Interviewer: The target is a translation elongation factor EFG/EF2 domain-containing protein.

Its sequence is: MTDSRTGVLARPVRGVKAYSRQTFGACVPTFGIVELDFEPLPEGVAASCEFACTAQPEPEPEYEKALVQGVMRELAGEGTEDPEGRRGGPVSARVVVRALKWHWVDSCEMVFVRLGALAVREALACVEEEREPRPIATRVRLFF

The starting minibinder is: SPTKEFAKIILDLADKATTEEQVDKLFDAVIDKMLKEENPENFEFYKAVFKRLEEVANEILQQ

Here is the predicted structure of the unmutated complex.
């Protein structure tokens, strides 16, 4: 809110799919799958993230909130937990969540924060590299 | 059921996979199917497939 957006998304990137994929032997709940659309906004318009999911087994507000947090922080350029991830200045986009799959036992909020950030990074990479999105996975090793 | 049969096919292909590209394509197919899944009772079939694909990917990575 206090920071002006300086970058814009140059074109839509739709059907960005991100999912969690863990090394065998992981001890924490790691399941999550999301699909997001990224739409450009005019210069000076603040980023947003909204849900347009039509079918879900049940509402899960804490996972939705975590996903939004990951998306919005990454768009703002506020760093990530992935040291190899691309960091740039703020980018403004209208984000629409098309799907969020989770599990009562095997999911946690941190997964969705990471998936949100990962989806943003993929969308920005697609614009820069002039390519279409492919499903992208987070891999976490609990050792090291 | 159709989801059970899909899972059996993926499990068979996972057992034959030898490259990360092959495993990634199988993950992509599973993800596309899961995004359209409306019946929560089918989750256990997808969970079994995910677990097996992760095992195969780790075996390939250790080569």
């Amino acid at each position: 809110m206090t920071d002006s957006r300086t970058g814009v998304l140059a074109r839509p990137v739709r059907g960005v799919k991100a999912y969690s994929r863990q090394t065998f032997g992981a001890c924490v709940p790691t399941f999550g799958i999301v699909e997001l659309d990224f739409e450009p906004l005019p210069e000076g318009v603040a980023a947003s993230c909204e849900f347009a999911c039509t079918a879900q087994p049940e509402p899960e507000p804490e996972y939705e909130k975590a996903l939004v947090q990951g998306v919005m922080r990454e768009l703002a350029g506020e760093g990530t937990e992935d040291p190899e991830g691309r960091r740039g200045g703020p980018v403004s986009a209208r984000v629409v969540v098309r799907a969020l799959k989770w599990h009562w036992v095997d999911s946690c909020e941190m997964v969705f924060v990471r998936l949100g950030a990962l989806a943003v990074r993929e969308a920005l990479a697609c614009v820069e590299e002039e390519r279409e999105p492919r499903p992208i996975a987070t891999r976490v090793r609990l050792f090291f | 059921s159709p989801t059970k049969e899909f899972a059996k096919i993926i499990l068979d292909l996972a057992d034959k996979a030898t490259t990360e590209e092959q495993v990634d394509k199988l993950f992509d197919a599973v993800i596309d199917k899961m995004l359209k899944e409306e019946n929560p009772e089918n989750f256990e079939f997808y969970k079994a497939v995910f677990k097996r694909l992760e095992e195969v990917a780790n075996e390939i990575l250790q080569q």

Designer: The structures and binding effects are all model predictions, so experiments might show something different.

Interviewer: The first candidate changes Phe43 to Asp and Glu54 to Arg in the binder's helix 3. Phe43 rests against target Phe31 and His103, while Glu54 hydrogen-bonds to the backbone of target Gln22. What happens?

Designer: Predicted binding is much weaker, with no reliable placement on the target. Putting a charge where an aromatic ring meets other rings is probably costly, though the charge reversal at 54 may contribute. The starting design remains the template, meaning the best design so far, on which each candidate is built.

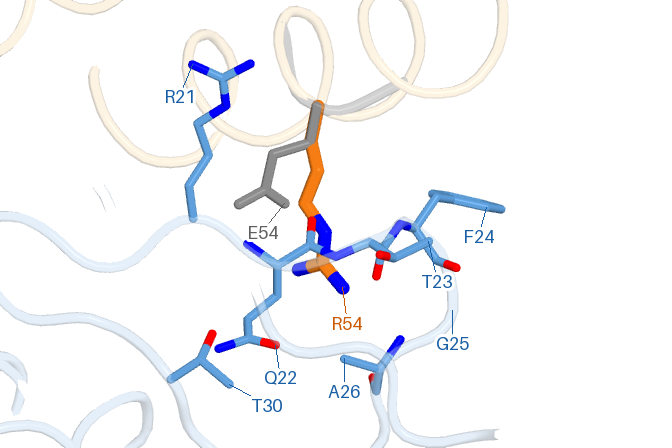
Glu54 to Arg near target Arg21 and Gln22, with the old side chain gray, the new one orange and target residues blue. These views use one predicted model apiece and draw its polar contacts as dashes; the text goes by what most predictions agree on, which may be fewer bonds.

Interviewer: Next are Leu35 to Ser in helix 2, and Glu44 to His, Phe50 to Asn and Leu61 to Gln in helix 3. On the target, Leu35 touches Lys17, Ile33 and Glu35, Glu44 grazes His103, and Phe50 meets Tyr19. Leu61 has no regular partner.

Designer: This candidate is also predicted to bind far more weakly, and its position is uncertain. Small polar residues at 35 and 50 probably cannot cover the surface around target Ile33 and Tyr19.

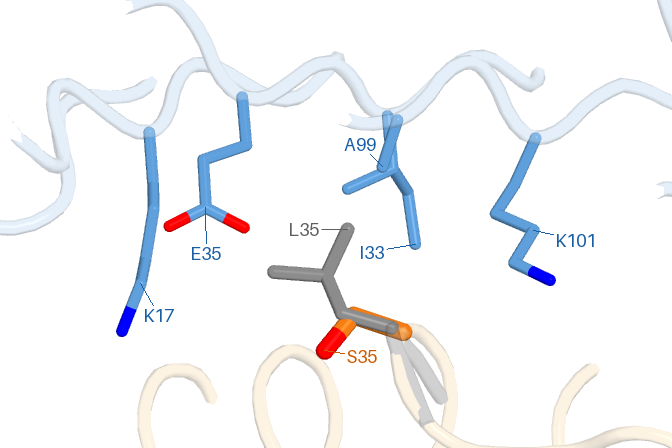
Leu35 to Ser beside target Lys17, Ile33 and Glu35.

Interviewer: What about Phe27 to Leu and Met34 to Leu, in helix 2? Phe27 lies against target Tyr19 and Arg21, and Met34 against target Phe31 and Ile33.

Designer: Predicted binding is about the same, so the template stays. The binder shifts, with Leu34 keeping methionine's partners and Leu27 meeting target Pro135. Both positions remain hydrophobic, which may explain the tolerance.

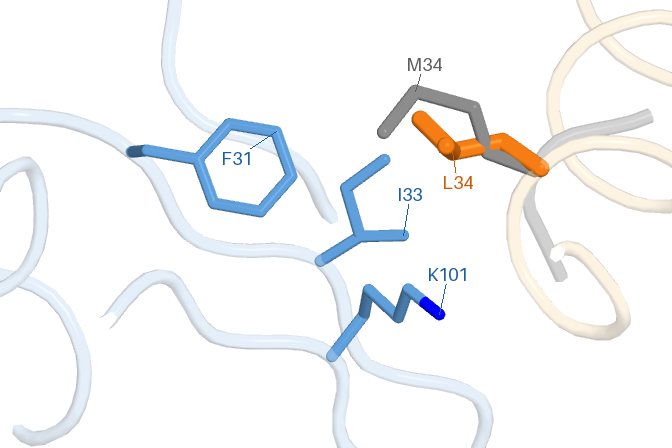
Met34 to Leu beside target Phe31, Ile33 and Lys101.

Interviewer: Now take Val23 to Glu, Leu35 to Arg, Phe43 to His and Glu55 to Phe. Val23, in helix 2, makes no lasting contact. Leu35 touches target Lys17 and Ile33, Phe43 target Phe31, and Glu55 target Phe24.

Designer: Computed binding is much weaker, and no dependable complex emerges. Arginine would bring positive charge beside target Lys17, and histidine is more polar than phenylalanine, so either could be responsible.

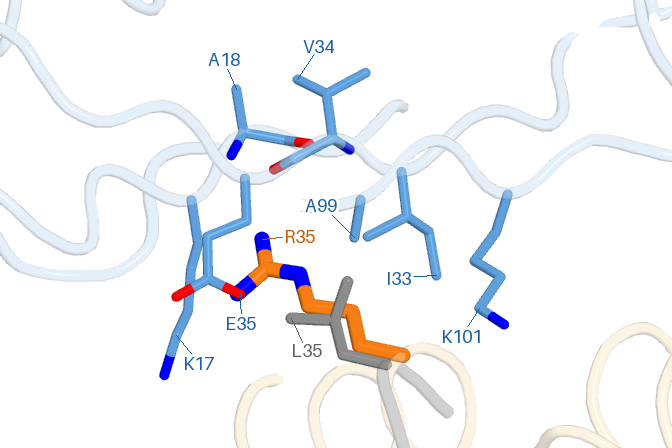
Leu35 to Arg among target Lys17, Ile33, Glu35 and Lys101.

Interviewer: Another candidate has Phe27 to Glu, Ile31 to Arg, Glu38 to Leu and Glu55 to Asp. Phe27 and Ile31 share target Tyr19, Ile31 also reaches target Ile33, and Glu55 meets target Phe24. Glu38 sits in a loop without a steady partner.

Designer: The prediction is far weaker binding, with no clear arrangement. I suspect that charges at 27 and 31 suit the largely nonpolar patch at target Tyr19 and Ile33 poorly.

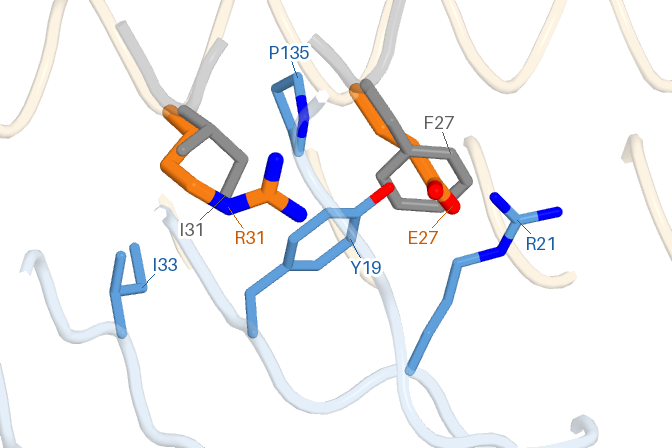
Ile31 to Arg and Phe27 to Glu near target Tyr19, Arg21 and Ile33.

Interviewer: How about Ile31 to Asn, Glu37 to Tyr, Phe43 to Glu and Phe50 to Gln? The hydrophobic residues cover target Tyr19, Ile33, Phe31 and His103, while loop residue Glu37 makes a backbone hydrogen bond to target Lys101.

Designer: Modelled binding is much weaker, and the binder cannot be placed with confidence. Making so much of its hydrophobic face polar is the likely cause, though no single mutation can be blamed.

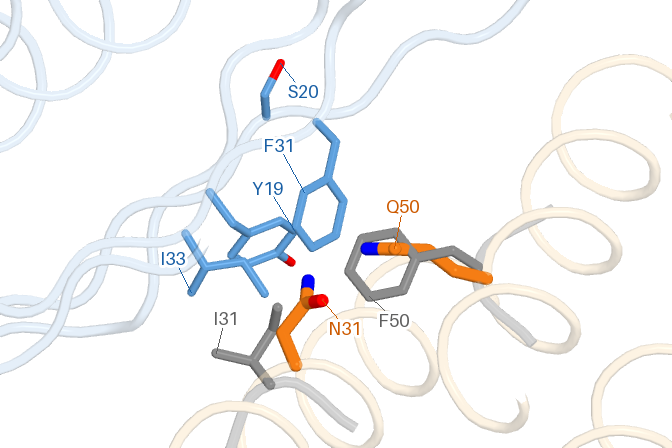
Ile31 to Asn and Phe50 to Gln near target Tyr19, Phe31 and Ile33.

Interviewer: Suppose Ile31 to Arg comes with only Glu55 to Ile. The old residues touch target Tyr19 and Ile33, and target Phe24, respectively.

Designer: Again predicted binding is far weaker, without a trustworthy placement. Arg31 recurs here with different company, which suggests that a long, charged side chain fits badly there.

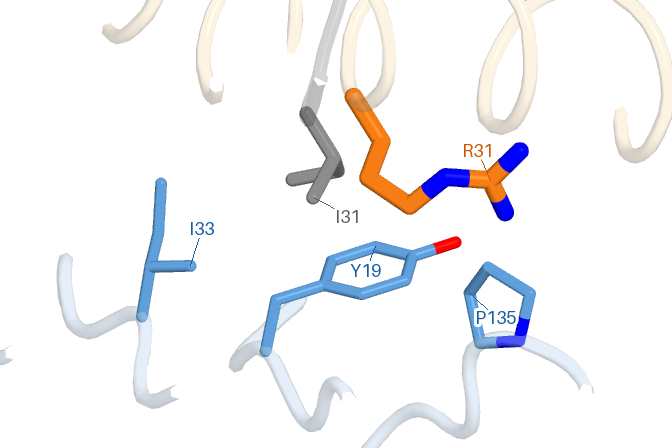
Ile31 to Arg beside target Tyr19, Ile33 and Pro135.

Interviewer: Then come Asp28 to His in helix 2 and Phe45 to Ile in helix 3. Asp28 leans on target Pro135, and Phe45 has no consistent target contact.

Designer: Predicted binding is much stronger, and this becomes the template. His28 keeps Pro135 and adds target Tyr19, plausibly because its ring offers more packing surface than a carboxylate. Ile45 stays out of the interface, but an indirect contribution remains possible.

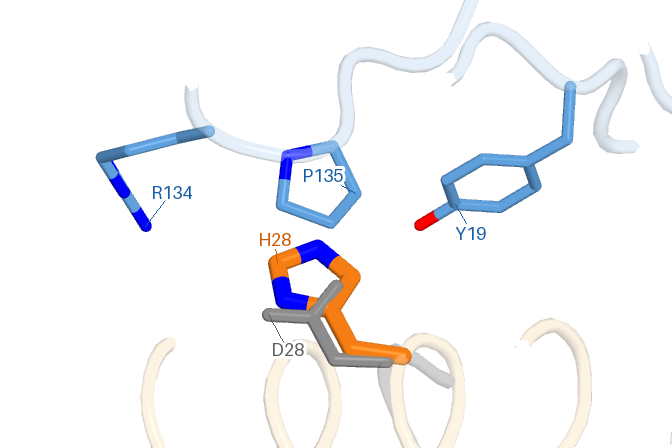
Asp28 to His beside target Tyr19, Arg134 and Pro135.

Interviewer: On that template, consider Met34 to Val, Leu35 to Glu, Phe50 to Trp and Glu54 to Gln. Met34 and Leu35 share target Ile33, Phe50 meets target Tyr19, and Glu54 lies along target Arg21 and Gln22.

Designer: Binding is expected to be far weaker, and the geometry is unresolved. Glutamate at 35 may be too polar for target Ile33, and tryptophan may be too bulky at 50.

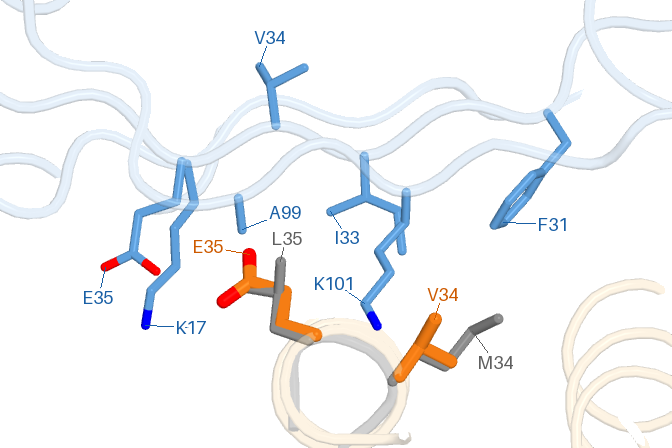
Leu35 to Glu and Met34 to Val near target Lys17, Phe31 and Ile33.

Interviewer: What of Asp24 to Gly, His28 to Phe, Leu35 to Glu and Asn58 to Tyr? Asp24, in helix 2, forms a salt bridge with target Arg21. His28 touches target Tyr19 and Pro135, Leu35 target Lys17 and Ile33, and Asn58 target Phe24.

Designer: Much weaker binding is predicted, with no convincing pose. Glutamate at 35 is again a suspect, while glycine gives up the salt bridge and may loosen the helix.

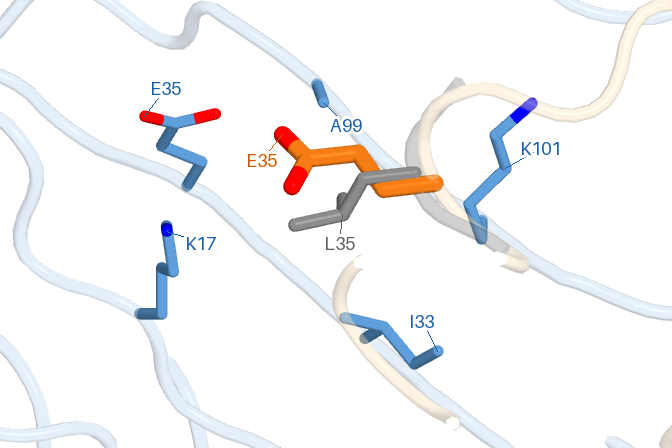
Leu35 to Glu beside target Lys17, Ile33 and Glu35.

Interviewer: Next are His28 to Glu, Glu37 to Asp, Glu54 to Ile and Asn58 to His. On the target, His28 meets Tyr19 and Pro135, Glu37 bonds to Lys101, Glu54 touches Arg21 and Gln22, and Asn58 touches Phe24.

Designer: Predicted binding is weaker, so the template holds. In a shifted pose, Glu28 forms a salt bridge with target Arg134 but leaves Tyr19. Ile54 meets target Arg21 and Pro29, and His58 target Thr23 and Val140. Binder Met34 and Leu35 both lose target Ile33, and the new contacts apparently fail to compensate.

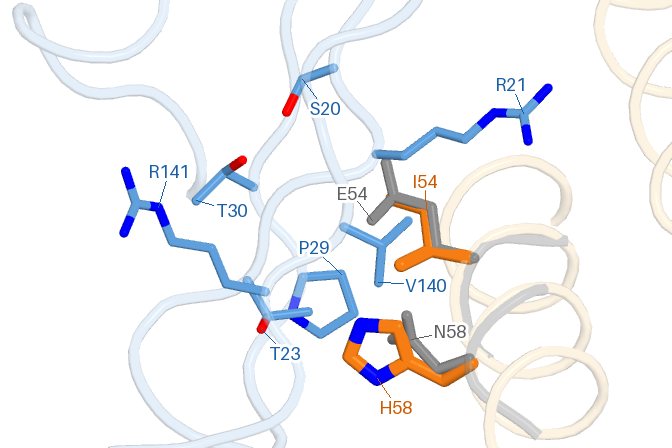
Glu54 to Ile and Asn58 to His near target Arg21, Thr23, Pro29 and Val140.

Interviewer: And Asp24 to Tyr with Ile31 to Val? Asp24 pairs with target Arg21, and Ile31 covers target Tyr19 and Ile33.

Designer: That pair makes computed binding far weaker and leaves the placement doubtful. Valine is only a little smaller than isoleucine, so I lean toward the loss of the charge facing Arg21, though neither mutation appears alone.

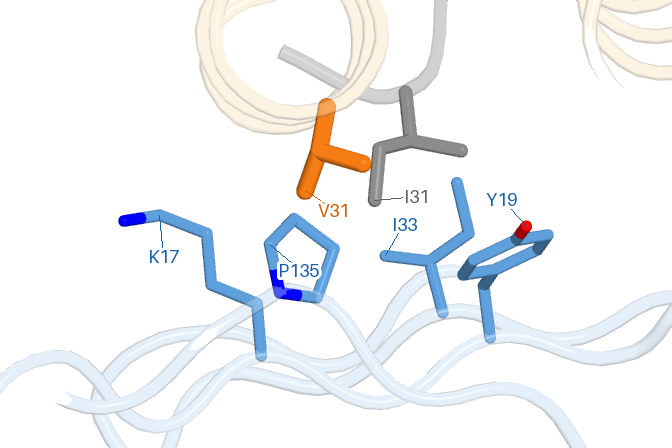
Ile31 to Val beside target Tyr19 and Ile33.

Interviewer: Now consider Glu37 to Asp, Lys47 to His, Glu54 to Thr and Asn58 to Gln. Lys47, in helix 3, forms a salt bridge with target Asp106. Glu37 bonds to target Lys101, Glu54 meets target Arg21 and Gln22, and Asn58 target Phe24.

Designer: Predicted binding is stronger, and all four mutations enter the template. The binder shifts, and His47 hydrogen-bonds to Asp106 while resting against target Phe31 and His103. Thr54 retains Arg21 and Gln22, Gln58 only brushes the target, and Asp37 has no steady partner. Binder Glu20 gains a salt bridge to target Arg139, as binder Asp32 loses one to target Lys17. Histidine's combination of packing and hydrogen bonding may help, but the credit belongs to the set.

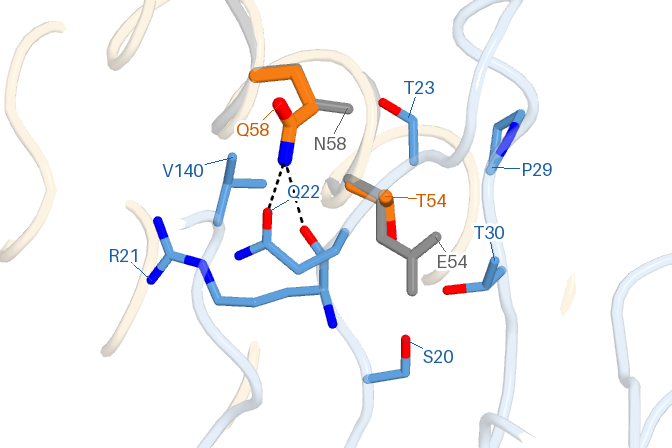
Glu54 to Thr and Asn58 to Gln near target Arg21, Gln22 and Thr23.

Interviewer: What follows from His28 to Asp, His47 to Lys, Lys51 to Arg and Gln58 to Glu? His28 engages target Tyr19 and Pro135, and His47 target Phe31, His103 and Asp106. Lys51 touches target Pro29, and Gln58 skims target Gln22, Thr23 and Val140.

Designer: Modelled binding is much weaker. The pose moves, Asp28 keeps only Pro135, and Lys47 pairs with Asp106 but trades Phe31 and His103 for target Phe24. Arg51 and Glu58 make little or no contact. This supports a role for the histidine rings without separating them from the other changes.

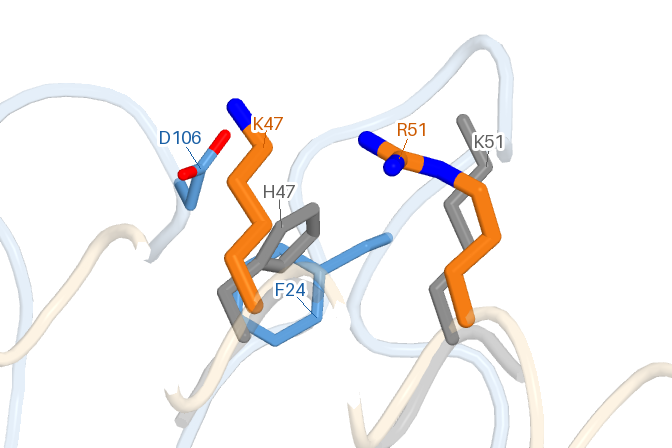
His47 to Lys and Lys51 to Arg near target Phe24 and Asp106.

Interviewer: Take Ile31 to Val, Tyr46 to Lys, Thr54 to Val and Gln58 to Asn. Ile31 sits on target Tyr19 and Ile33, and Thr54 on target Arg21 and Gln22. Gln58 makes glancing contacts, and Tyr46, in helix 3, none that persist.

Designer: The candidate comes out weaker in predicted binding. Val31 keeps its partners, Val54 meets target Arg21 and Pro29, and Asn58 hydrogen-bonds to the backbone of target Ala26. The salt bridge to target Arg139 disappears, but the contacts do not clearly explain the decline.

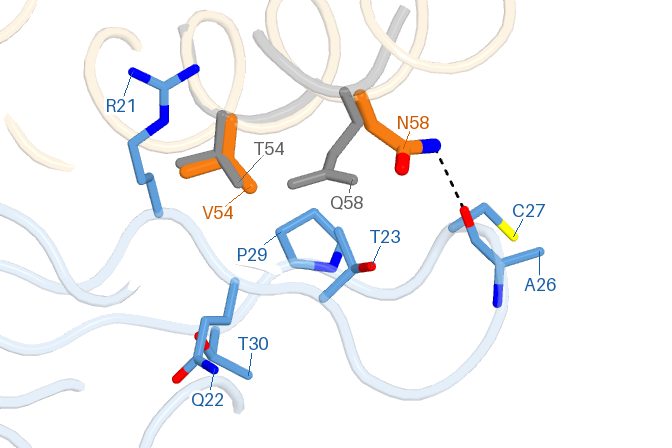
Thr54 to Val and Gln58 to Asn near target Arg21, Ala26 and Pro29.

Interviewer: How do His28 to Ala, Glu38 to Thr, Thr54 to Val and Ala57 to Leu fare? On the target, His28 engages Tyr19 and Pro135, Glu38 grazes Gln56, Thr54 meets Arg21 and Gln22, and Ala57 just reaches Arg21.

Designer: Predicted binding is essentially unchanged, and the template stays. Ala28 loses histidine's contacts, while Thr38 makes a backbone hydrogen bond to Gln56, and Val54 and Leu57 both lie against Arg21. Those contacts may offset the missing ring.

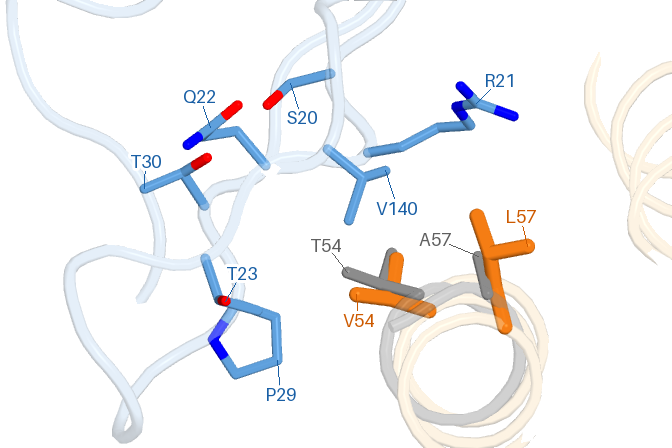
Thr54 to Val and Ala57 to Leu near target Arg21, Gln22 and Pro29.

Interviewer: What about Ile31 to Thr, Met34 to Ala, Thr54 to Glu and Gln58 to Asn? Ile31 covers target Tyr19 and Ile33, Met34 target Phe31 and Lys101, and Thr54 target Arg21 and Gln22. Gln58 lightly touches the area around target Thr23.

Designer: Computed binding is about level, so these are not carried forward. Thr31 keeps only Tyr19, and Ala34 only Lys101. Glu54 and Asn58 hydrogen-bond to the target backbone at Gln22 and Phe24, respectively, and binder Asp32 regains target Lys17. Added polar contacts may balance the reduced packing.

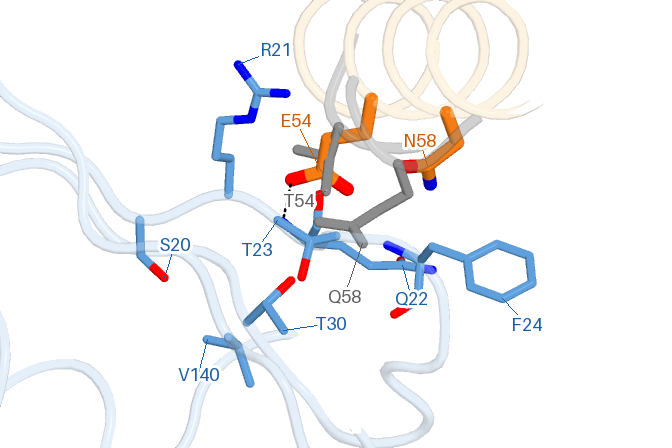
Thr54 to Glu and Gln58 to Asn near target Gln22, Thr23 and Phe24.

Interviewer: Which design ranks best overall?

Designer: The one carrying Asp28 to His, Glu37 to Asp, Phe45 to Ile, Lys47 to His, Glu54 to Thr and Asn58 to Gln. Its predicted binding is much stronger than the starting design's, and its interface is modelled with confidence.

Its sequence is: SPTKEFAKIILDLADKATTEEQVDKLFHAVIDKMLKDENPENFEIYHAVFKRLTEVAQEILQQ

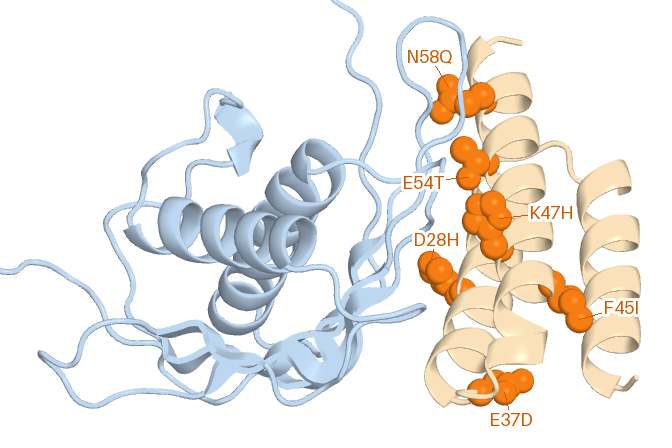
The whole final complex, with the target pale blue, the binder pale orange and side chains that differ from the start as orange spheres.

Interviewer: So what does this target want from a binder?

Designer: The predictions favor a hydrophobic face on helices 2 and 3. Binder Phe27, Ile31 and Phe50 gather around target Tyr19, Met34 and Phe43 cover target Phe31, and Leu35 lies along target Lys17. They also favor histidines at 28 and 47, which pack while hydrogen-bonding to target Tyr19 and Asp106, and acidic residues at 24 and perhaps 20, facing target Arg21 and Arg139.

There is some latitude. In particular combinations, the binder tolerates leucine at 27, alanine at 28, threonine at 31, leucine or alanine at 34, and valine or glutamate at 54. Because the mutations come in groups, each preference is an inference, but the predictions argue against charges at 27, 31, 35 or 43, replacing Phe43 or Phe50 with polar residues, and giving up Asp24.